The target is a CoA-binding domain-containing protein from the green algal group Chlorophyta, and the chain shown may be one domain of it. Its site posed a mixed chemical problem. Greasy side chains, among them Pro23, Ile24, Pro94 and Leu125, needed to be covered by nonpolar surface. Around them lay polar and charged groups, including Asn22, Arg31, Glu114 and Ser123, and loops with exposed backbone, which call for hydrogen bonds and matched charges.

Target sequence: MGRGEEMLDKRTWVVVGNHGRNPIVASLVDRLESNGKVVYRVNPYKKSDDFESIRDIPGARDIECLNLVVNPQVGMSVIEDAAMVGINNVFIQPGASNPDLIQLATSKGMEVHEGCVLVELKSKL

The starting binder was a 63-residue minibinder built from three helices.

Starting binder sequence: NSDDDVEAQLNSSPARREKVRKFLEAILEEIKRIAEARGGMSELDRKLEEYVRRLLERLRRQQ

The predicted pose of the binder on its target:
Amino acid sequence: MGRGEEMLDKRTWVVVGNHGRNPIVASLVDRLESNGKVVYRVNPYKKSDDFESIRDIPGARDIECLNLVVNPQVGMSVIEDAAMVGINNVFIQPGASNPDLIQLATSKGMEVHEGCVLVELKSKL
Amino acid sequence: NSDDDVEAQLNSSPARREKVRKFLEAILEEIKRIAEARGGMSELDRKLEEYVRRLLERLRRQQ
Repeated sequence: MGRGEEMLDKRTWVVVGNHGRNPIVASLVDRLESNGKVVYRVNPYKKSDDFESIRDIPGARDIECLNLVVNPQVGMSVIEDAAMVGINNVFIQPGASNPDLIQLATSKGMEVHEGCVLVELKSKL
Repeated sequence: NSDDDVEAQLNSSPARREKVRKFLEAILEEIKRIAEARGGMSELDRKLEEYVRRLLERLRRQQ
């Protein structure tokens, strides 16, 4: 039983990334939603129609998995926010990780997976 | 462009750049698989392919 496969079974997600500007982030949301997931969008980089922080999401406590798609320094504060609201699973995209980020997430008791949703969650054909 | 996960890694260690390169190539393979199965690319997949190919070119120039 792989951590990534177990996380991909979760239903309610938040994708934290540069929504509206980064096509990888848009594609991650599309992949998750096309697989029946409920997806919240957080963009910590700039003002937009998206939430700026996980803490701003009504019902954030229902979120099961964080898909982290920001640089690792921004990711540190996102991990803190996720831990605060009780999100216990983090799926870190390849460009979003460094050792300090993984250590922080692990210290908060989170299950950590480094991978790519676009590769590991197959498209509905 | 300094605010994206992949773009931040363009100036990282060789090992991290290689991991990112493999990730970007895997995305291109997934787009190819979907396009072949569906007989074409969606607008989102086209934008993704274009972006990924630009990032791969930037990685190549950084080496």

A structure prediction model produced both the structures and the binding outcomes described here; none of them was measured.

In the starting model, helix 1 of the binder supplied acidic and polar residues: Asp4 hydrogen-bonded to the target's Asn22, and Gln9 to the backbone of the target's Gly95. Helix 2 placed Phe23 against Ile24, Pro94 and Cys116, and paired Glu30 with Arg31. Helix 3 laid Leu44, Leu48 and Tyr51 along the target's first helix.

## Variant 1: positions 23 and 48

The first variant combined p.Phe23Gly in helix 2 with p.Leu48His in helix 3. The result was a predicted loss, and the starting design remained the current lead. Phe23 had covered Ile24, Pro94 and Cys116, while Leu48 had rested on Pro23 and Ile24. The new complex was not modelled reliably enough to read its contacts. Glycine has no side chain to cover a greasy surface and histidine is more polar than leucine, so lost nonpolar cover probably contributed, though the two replacements were not separated.

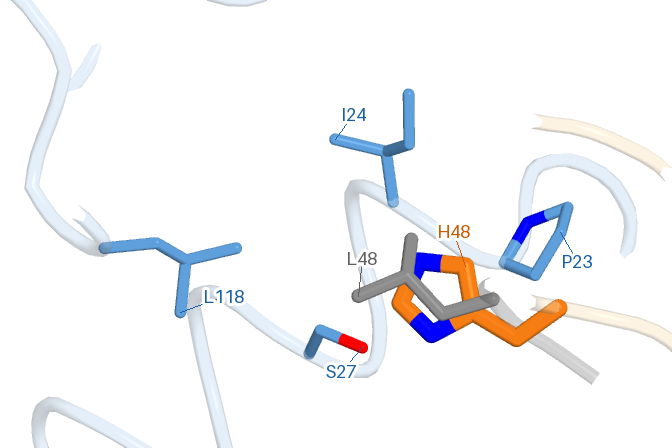
Close-up of p.Leu48His, with the target's Pro23, Ile24, Ser27 and Leu118; the old side chain is gray, the new one orange and the target's residues blue. Only one of the repeated predictions is pictured each time, with dashes for its possible hydrogen bonds; a bond that most other predictions lack is treated as absent in the text.

## Variant 2: positions 3 and 6

Here p.Asp3Ser and p.Val6Met were made together in helix 1. Predicted binding was essentially unchanged, and the current lead stayed in place. The backbone of residue 3 exchanged its hydrogen bond to Tyr45 for one to Asn18. Residue 6 was marginal before and after: valine grazed Ile24 and Gly95, methionine Ile24 and Pro94. Asp4 lost its packing against Asn22, and Asp5 its contacts with Val69 and Gly95. With one backbone bond replacing another and little contact at position 6, a near-neutral result seems reasonable.

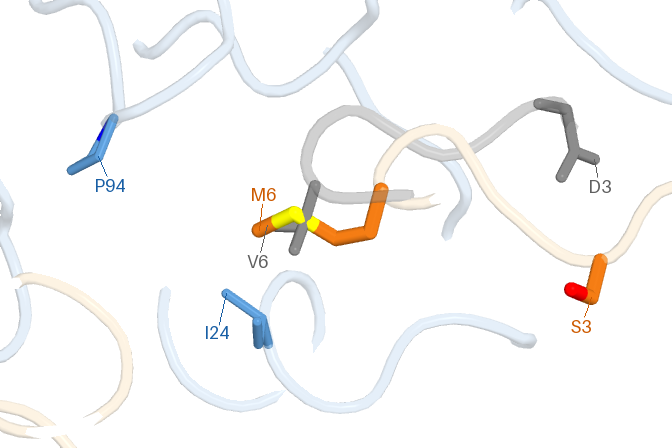
Close-up of p.Asp3Ser and p.Val6Met, with the old binder laid onto the new pose and the target's Ile24 and Pro94 drawn.

## Variant 3: positions 6, 7 and 23

Three replacements came together: p.Val6Arg and p.Glu7Asp in helix 1, and p.Phe23Met in helix 2. This brought a predicted gain, and all three were carried forward in a new current lead. Arg6 now packed against Tyr45, and Asp7 reached Asn22, where Glu7 had made no steady contact. Met23 kept Pro94 and Cys116 but gave up Ile24. The binder also shifted, bringing Val20 onto Pro94, Ala26 onto Val119 and Ile27 onto Cys116, while the backbone bond from Asp3 to Tyr45 was lost. The added nonpolar contacts in helix 2 may account for the gain, but no single replacement can be credited.

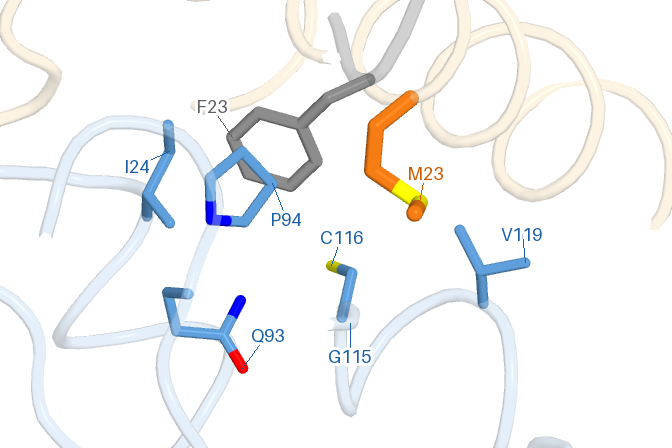
Close-up of p.Phe23Met, with the target's Ile24, Gln93, Pro94, Gly115, Cys116 and Val119.

## Variant 4: positions 7 and 51

This variant paired p.Asp7Leu in helix 1 with p.Tyr51Met in helix 3. Predicted affinity was much lower, so the current lead was kept. Asp7 had sat against Asn22, and Tyr51 had covered Asn22, Pro23 and Ile24. No dependable placement emerged for either new side chain. Leucine cannot offer Asn22 the polar partner that aspartate can, and methionine lacks tyrosine's aromatic ring and hydroxyl. Either change could have hurt.

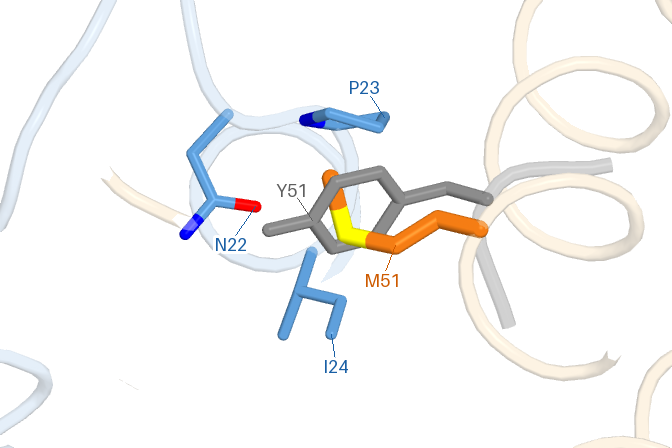
Close-up of p.Tyr51Met, with the target's Asn22, Pro23 and Ile24.

## Variant 5: positions 2 and 48

The replacements were p.Ser2Tyr, in the loop before helix 1, and p.Leu48Phe in helix 3. The pair was predicted to be strongly harmful, and the current lead did not change. Ser2 had made no steady contact with the target, whereas Leu48 now rested on Ile24 and Ser27. The contacts of the new side chains could not be read with confidence. Phenylalanine is nonpolar but bulkier than leucine, so crowding at position 48 is a plausible cause, with a contribution from Tyr2 not excluded.

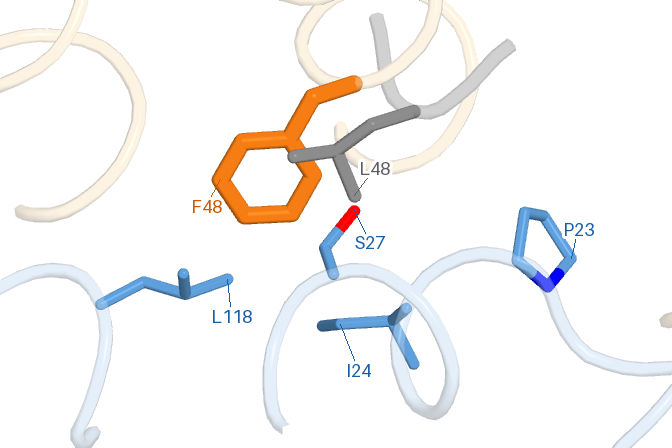
Close-up of p.Leu48Phe, with the target's Pro23, Ile24, Ser27 and Leu118.

## Variant 6: positions 38 and 48

Next came p.Arg38Gly, at the end of helix 2, and p.Leu48Ile in helix 3. A large predicted loss followed, and the variant was set aside. Arg38 had hydrogen-bonded to Ser123 and packed against Leu125, and glycine has no side chain to do either. Isoleucine is as greasy as leucine but differently shaped, so it may not have fitted against Ile24 and Ser27 as well. The uncertain model could not apportion the damage.

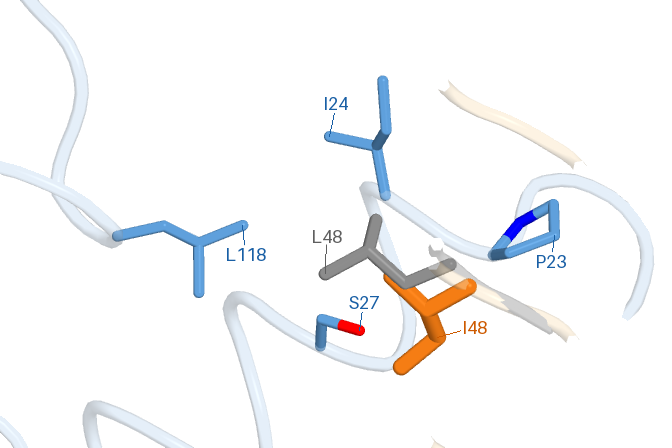
Close-up of p.Leu48Ile, with the variant laid onto the earlier design's pose and the target's Pro23, Ile24, Ser27 and Leu118 drawn.

## Variant 7: positions 38, 47 and 48

This time p.Arg38Asp was joined by p.Lys47Leu and p.Leu48Val in helix 3. Predicted binding was greatly reduced, leaving the current lead as it was. Aspartate reversed the charge of Arg38, the residue that had reached Ser123 and Leu125. Lys47 had only grazed Pro23. Valine is smaller than leucine and would be expected to cover less of Ile24 and Ser27. Those are likely weaknesses, but the new contacts were unresolved and the three effects remained entangled.

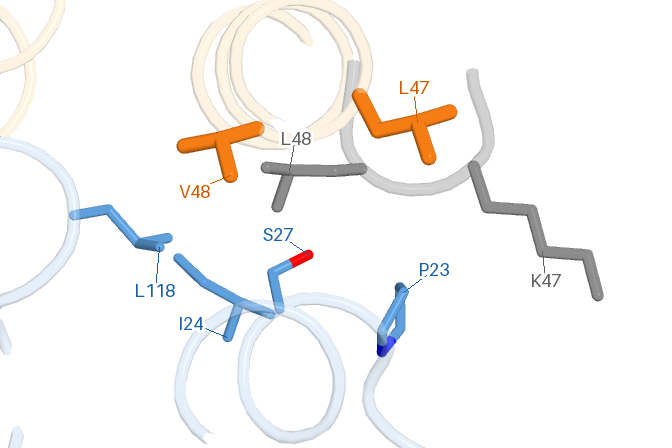
Close-up of p.Leu48Val and p.Lys47Leu, with the target's Pro23, Ile24, Ser27 and Leu118.

## Variant 8: positions 7 and 37

The variant carried p.Asp7Phe in helix 1 and p.Ala37Ser in helix 2. Its predicted affinity was far lower, and neither replacement was kept. Phe7 left Asn22 and made only slight contact with Pro94; Ser37 lost the packing of Ala37 against Leu125. Elsewhere, Arg6 gained Val69, Val70 and the backbone of Pro94, but Ile27 lost Leu118, Ile34 lost Leu125 and Arg38 lost its hydrogen bond to Ser123. The loss of nonpolar cover along helix 2 probably outweighed the new contacts of Arg6.

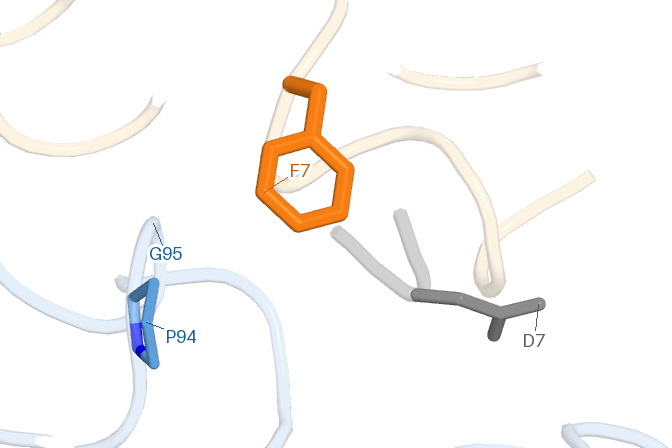
Close-up of p.Asp7Phe, with the old binder laid onto the new pose and the target's Pro94 and Gly95 drawn.

## Variant 9: positions 9 and 20

In this variant, p.Gln9Thr in helix 1 accompanied p.Val20Trp in helix 2. The combination was predicted to be severely harmful, and the current lead stood. Gln9 had packed against Asn71 and Val20 against Pro94, but where their replacements settled was unclear. Tryptophan is much larger than valine, so it may have been too bulky beside Pro94. Threonine, shorter than glutamine, could also have lost contact.

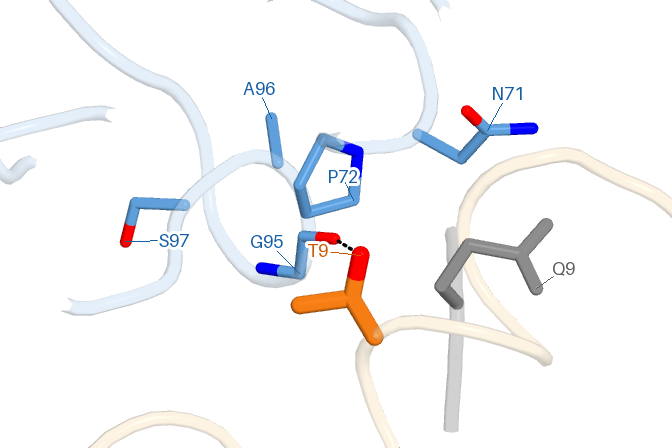
Close-up of p.Gln9Thr, with the target's Asn71, Pro72, Gly95, Ala96 and Ser97.

## Variant 10: positions 34 and 51

Here p.Ile34Glu in helix 2 was combined with p.Tyr51Phe in helix 3. There was a large predicted loss, and the design was not advanced. Ile34 had covered Ser123 and Leu125, where a charged glutamate would be a poor substitute beside leucine. Phenylalanine retained the aromatic ring of Tyr51 but removed its hydroxyl, next to Asn22, Pro23 and Ile24. The buried charge is the likelier problem, although the model gave no firm contacts and did not test the two changes apart.

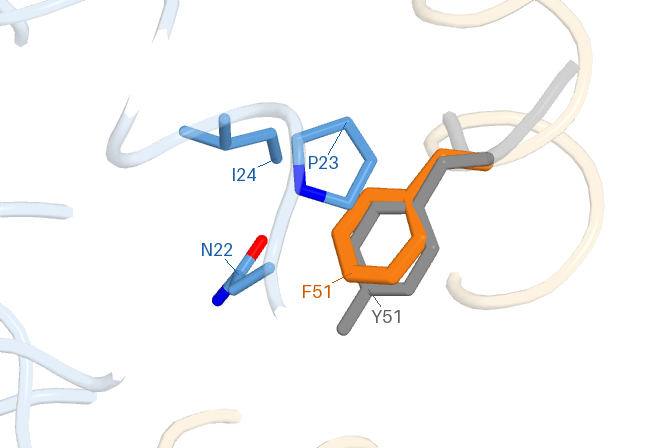
Close-up of p.Tyr51Phe, with the target's Asn22, Pro23 and Ile24.

## Variant 11: positions 38, 44 and 47

Three replacements were combined: p.Arg38Ala in helix 2, and p.Leu44Phe and p.Lys47Tyr in helix 3. Predicted binding fell sharply, and the current lead was retained. Alanine could not reproduce the hydrogen bond from Arg38 to Ser123. Leu44 had packed against Ala26 and Asp30, and a larger phenylalanine may have been crowded there. Lys47 had touched Pro23 only lightly. With the new interface poorly defined, the share of each remained unknown.

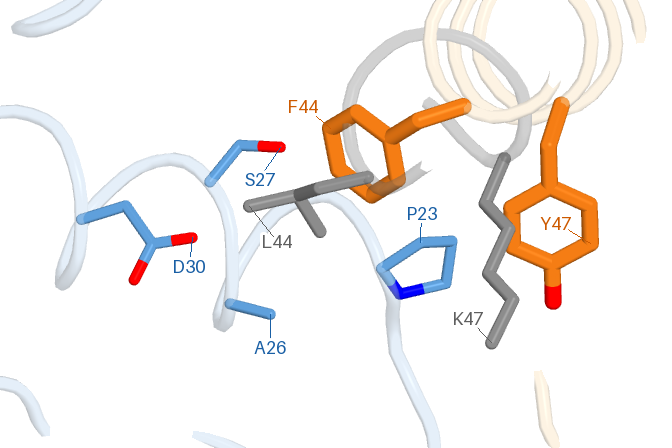
Close-up of p.Leu44Phe and p.Lys47Tyr, with the target's Pro23, Ala26, Ser27 and Asp30.

## Variant 12: positions 4 and 7

Two acidic residues in helix 1 were lengthened, by p.Asp4Glu and p.Asp7Glu. The outcome was a predicted loss, so both positions stayed as aspartate. Residue 4 lacked a steady target contact before and after. Glu7, however, lost the packing of Asp7 against Asn22, and the binder's Arg33 came close to the target's Lys122, placing like charges together. That repulsion and the missing Asn22 contact may both have contributed; charge at positions 4 and 7 was itself unchanged.

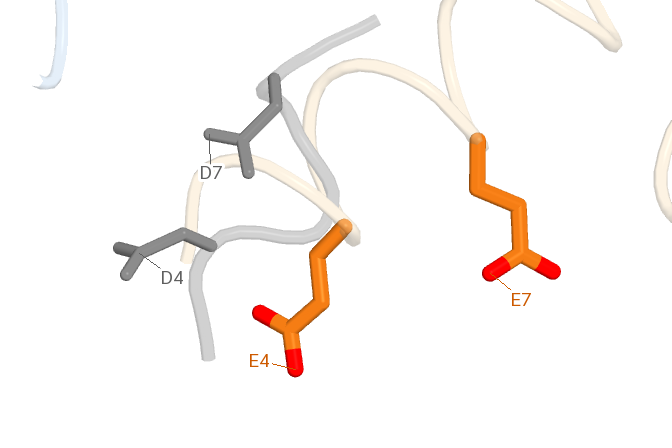
Close-up of p.Asp7Glu and p.Asp4Glu, with the old binder laid onto the new pose; no target residue is close enough to be drawn.

## Variant 13: positions 4 and 9

This variant again carried p.Asp4Glu, now with p.Gln9Asp. It showed a large predicted gain, and both replacements entered the new current lead. Glu4 still made no steady contact. Asp9 moved from Asn71 to Pro72, and its backbone formed a hydrogen bond with the backbone of Gly95. Nearby, the backbones of Asp5 and Arg6 bonded to Asn71 and Tyr45, and Ala8 packed against Gly95, although Arg38 lost its bond to Ser123. Closer engagement of helix 1 with the loops is the probable reason, but the contribution of each replacement was not isolated.

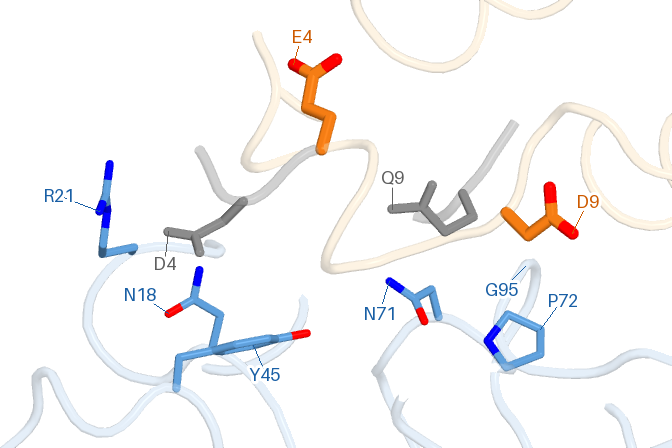
Close-up of p.Gln9Asp and p.Asp4Glu, with the target's Asn18, Arg21, Tyr45, Asn71, Pro72 and Gly95.

## Variant 14: positions 44 and 55

Helix 3 received p.Leu44Ala and p.Leu55Tyr. Predicted affinity dropped heavily, and the current lead was unchanged. Ala44 lost the contacts that Leu44 had made with Ala26 and Asp30, and Tyr55 lost even the faint touch of Leu55 on Ile24. Contacts from Asp5, Asp7 and Ala8 in helix 1 disappeared too. Alanine's small side chain probably left part of the surface uncovered, though the tyrosine may also have mattered.

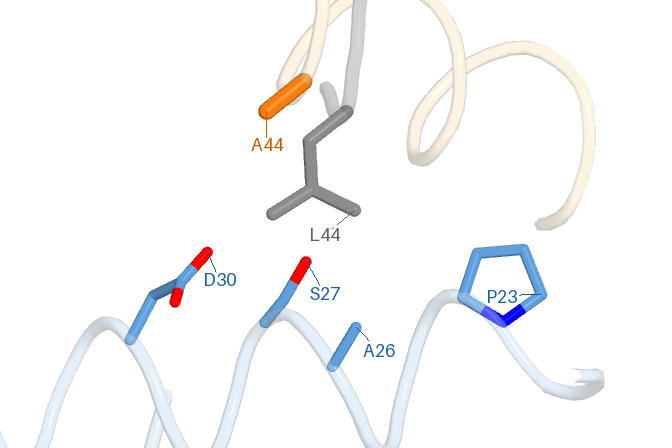
Close-up of p.Leu44Ala, with the target's Pro23, Ala26, Ser27 and Asp30.

## Variant 15: positions 16 and 20

In helix 2, p.Arg16Glu was paired with p.Val20Ile. The variant was predicted to be helpful, and both changes were carried forward as part of the new current lead. Arg16 had formed a hydrogen bond to Ser97 and a salt bridge with Glu114; Glu16 instead sat near Glu114 with the same charge. Those contacts do not explain a gain. Ile20, by contrast, kept Pro94 and added Gly95, so its slightly larger nonpolar side chain is the more likely source.

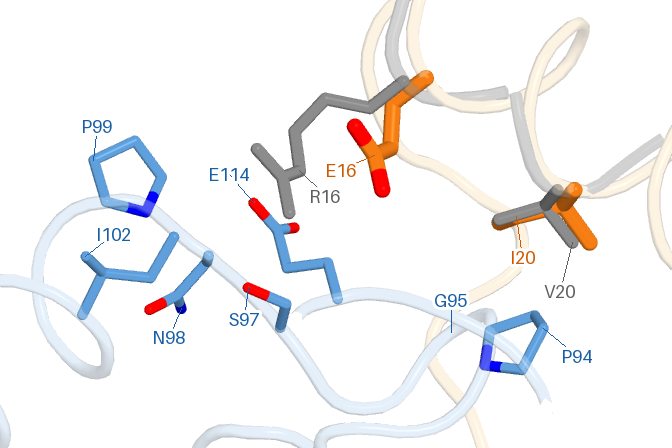
Close-up of p.Arg16Glu and p.Val20Ile, with the target's Pro94, Gly95, Ser97, Asn98, Pro99, Ile102 and Glu114.

## Variant 16: positions 7, 8 and 55

The replacements were p.Asp7Glu and p.Ala8Ile in helix 1, with p.Leu55Arg in helix 3. Together they gave a predicted gain and became part of the current lead. Glu7 gave up Asp7's hydrogen bond to Asn22, but Glu4 now bonded to both Asn18 and Asn22. Ile8 kept Gly95 and added Asn71, while residue 55 barely met Ile24 either way. There were costs: Asp3 lost a salt bridge with Arg21, and the backbone bonds from Asp5 to Asn71 and Arg6 to Tyr45 vanished. Broader cover from Ile8 and the new bonds of Glu4 plausibly outweighed them.

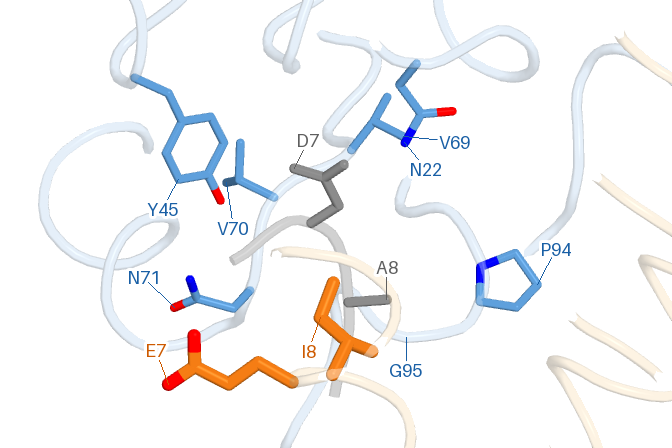
Close-up of p.Ala8Ile and p.Asp7Glu, with the target's Asn22, Tyr45, Val69, Val70, Asn71, Pro94 and Gly95.

## Variant 17: positions 5, 16 and 38

This variant combined p.Asp5Tyr in helix 1 with p.Glu16Ser and p.Arg38Phe in helix 2. It suffered a large predicted loss and was not carried forward. The binder adopted a different pose. Tyr5 lost Asp5's hydrogen bond to Asn22 and only brushed the target's Glu5. Ser16 lost Glu16's bond to the backbone of Gly95. Phe38 moved onto Pro23, abandoning Arg38's hydrogen bonds to Ser123 and the backbone of Lys124. The loss of these polar contacts fits the result, but the changed pose prevents assigning it to one replacement.

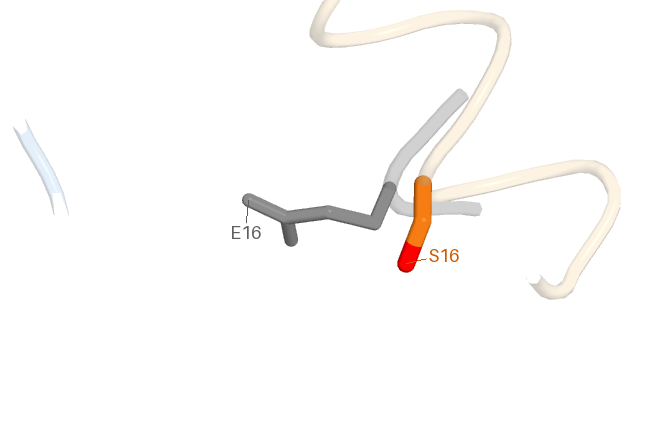
Close-up of p.Glu16Ser, with the old binder laid onto the new pose; no target residue is close enough to be drawn.

## The best design

The lead established by variant 16 was the overall best, with a large predicted gain over the starting binder. Position 7 had returned to its original glutamate.

Final binder sequence: NSDEDREIDLNSSPAEREKIRKMLEAILEEIKRIAEARGGMSELDRKLEEYVRRRLERLRRQQ

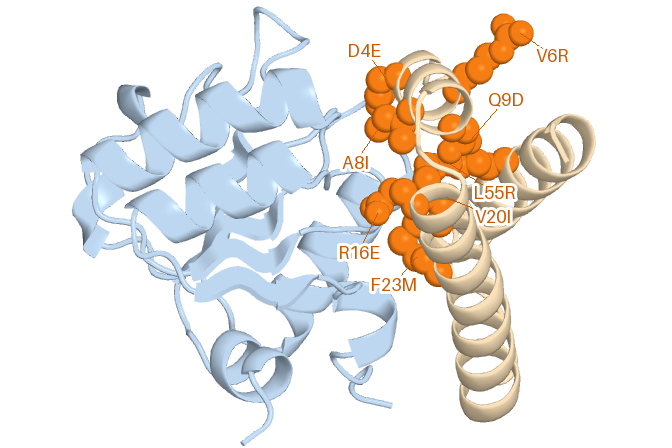
The whole final complex, with the target pale blue, the binder pale orange and the side chains that differ from the start shown as orange spheres.

## What this target wants from a binder

The predictions favor a nonpolar core flanked by selective polar contacts. In helix 3, Leu44 covered Ala26 and Asp30, Leu48 covered Pro23, Ile24 and Ser27, and Tyr51 covered Asn22, Pro23 and Ile24. Every replacement tried at these three positions accompanied a predicted loss, including similar residues, so keeping the originals is the safer choice. Each came with other changes, however, so their individual importance is unproven.

In helix 2, medium-sized nonpolar side chains were favored: isoleucine at 20, methionine at 23 and isoleucine at 34. Tryptophan at 20, glycine at 23 and glutamate at 34 appeared in losing combinations. Arg38 is best kept for Ser123, the Lys124 backbone and Leu125; glycine, aspartate, alanine and phenylalanine all appeared there in variants with large predicted losses. Glu30, which paired with Arg31, was never tested.

Helix 1 should meet the loops with short acidic residues and modest nonpolar cover. Glu4 and Asp5 served Asn22, Ile8 covered Asn71 and Gly95, and aspartate at 9 came with a large predicted gain. Position 7 favored an acid over leucine or phenylalanine, but the choice between aspartate and glutamate depended on the surrounding sequence. Glu16 remains ambiguous: it bonded to the Gly95 backbone, yet sat close to the like-charged Glu114.

The main things to avoid are charge against the greasy patches, oversized side chains where the fit is close, and small ones that leave nonpolar surface bare.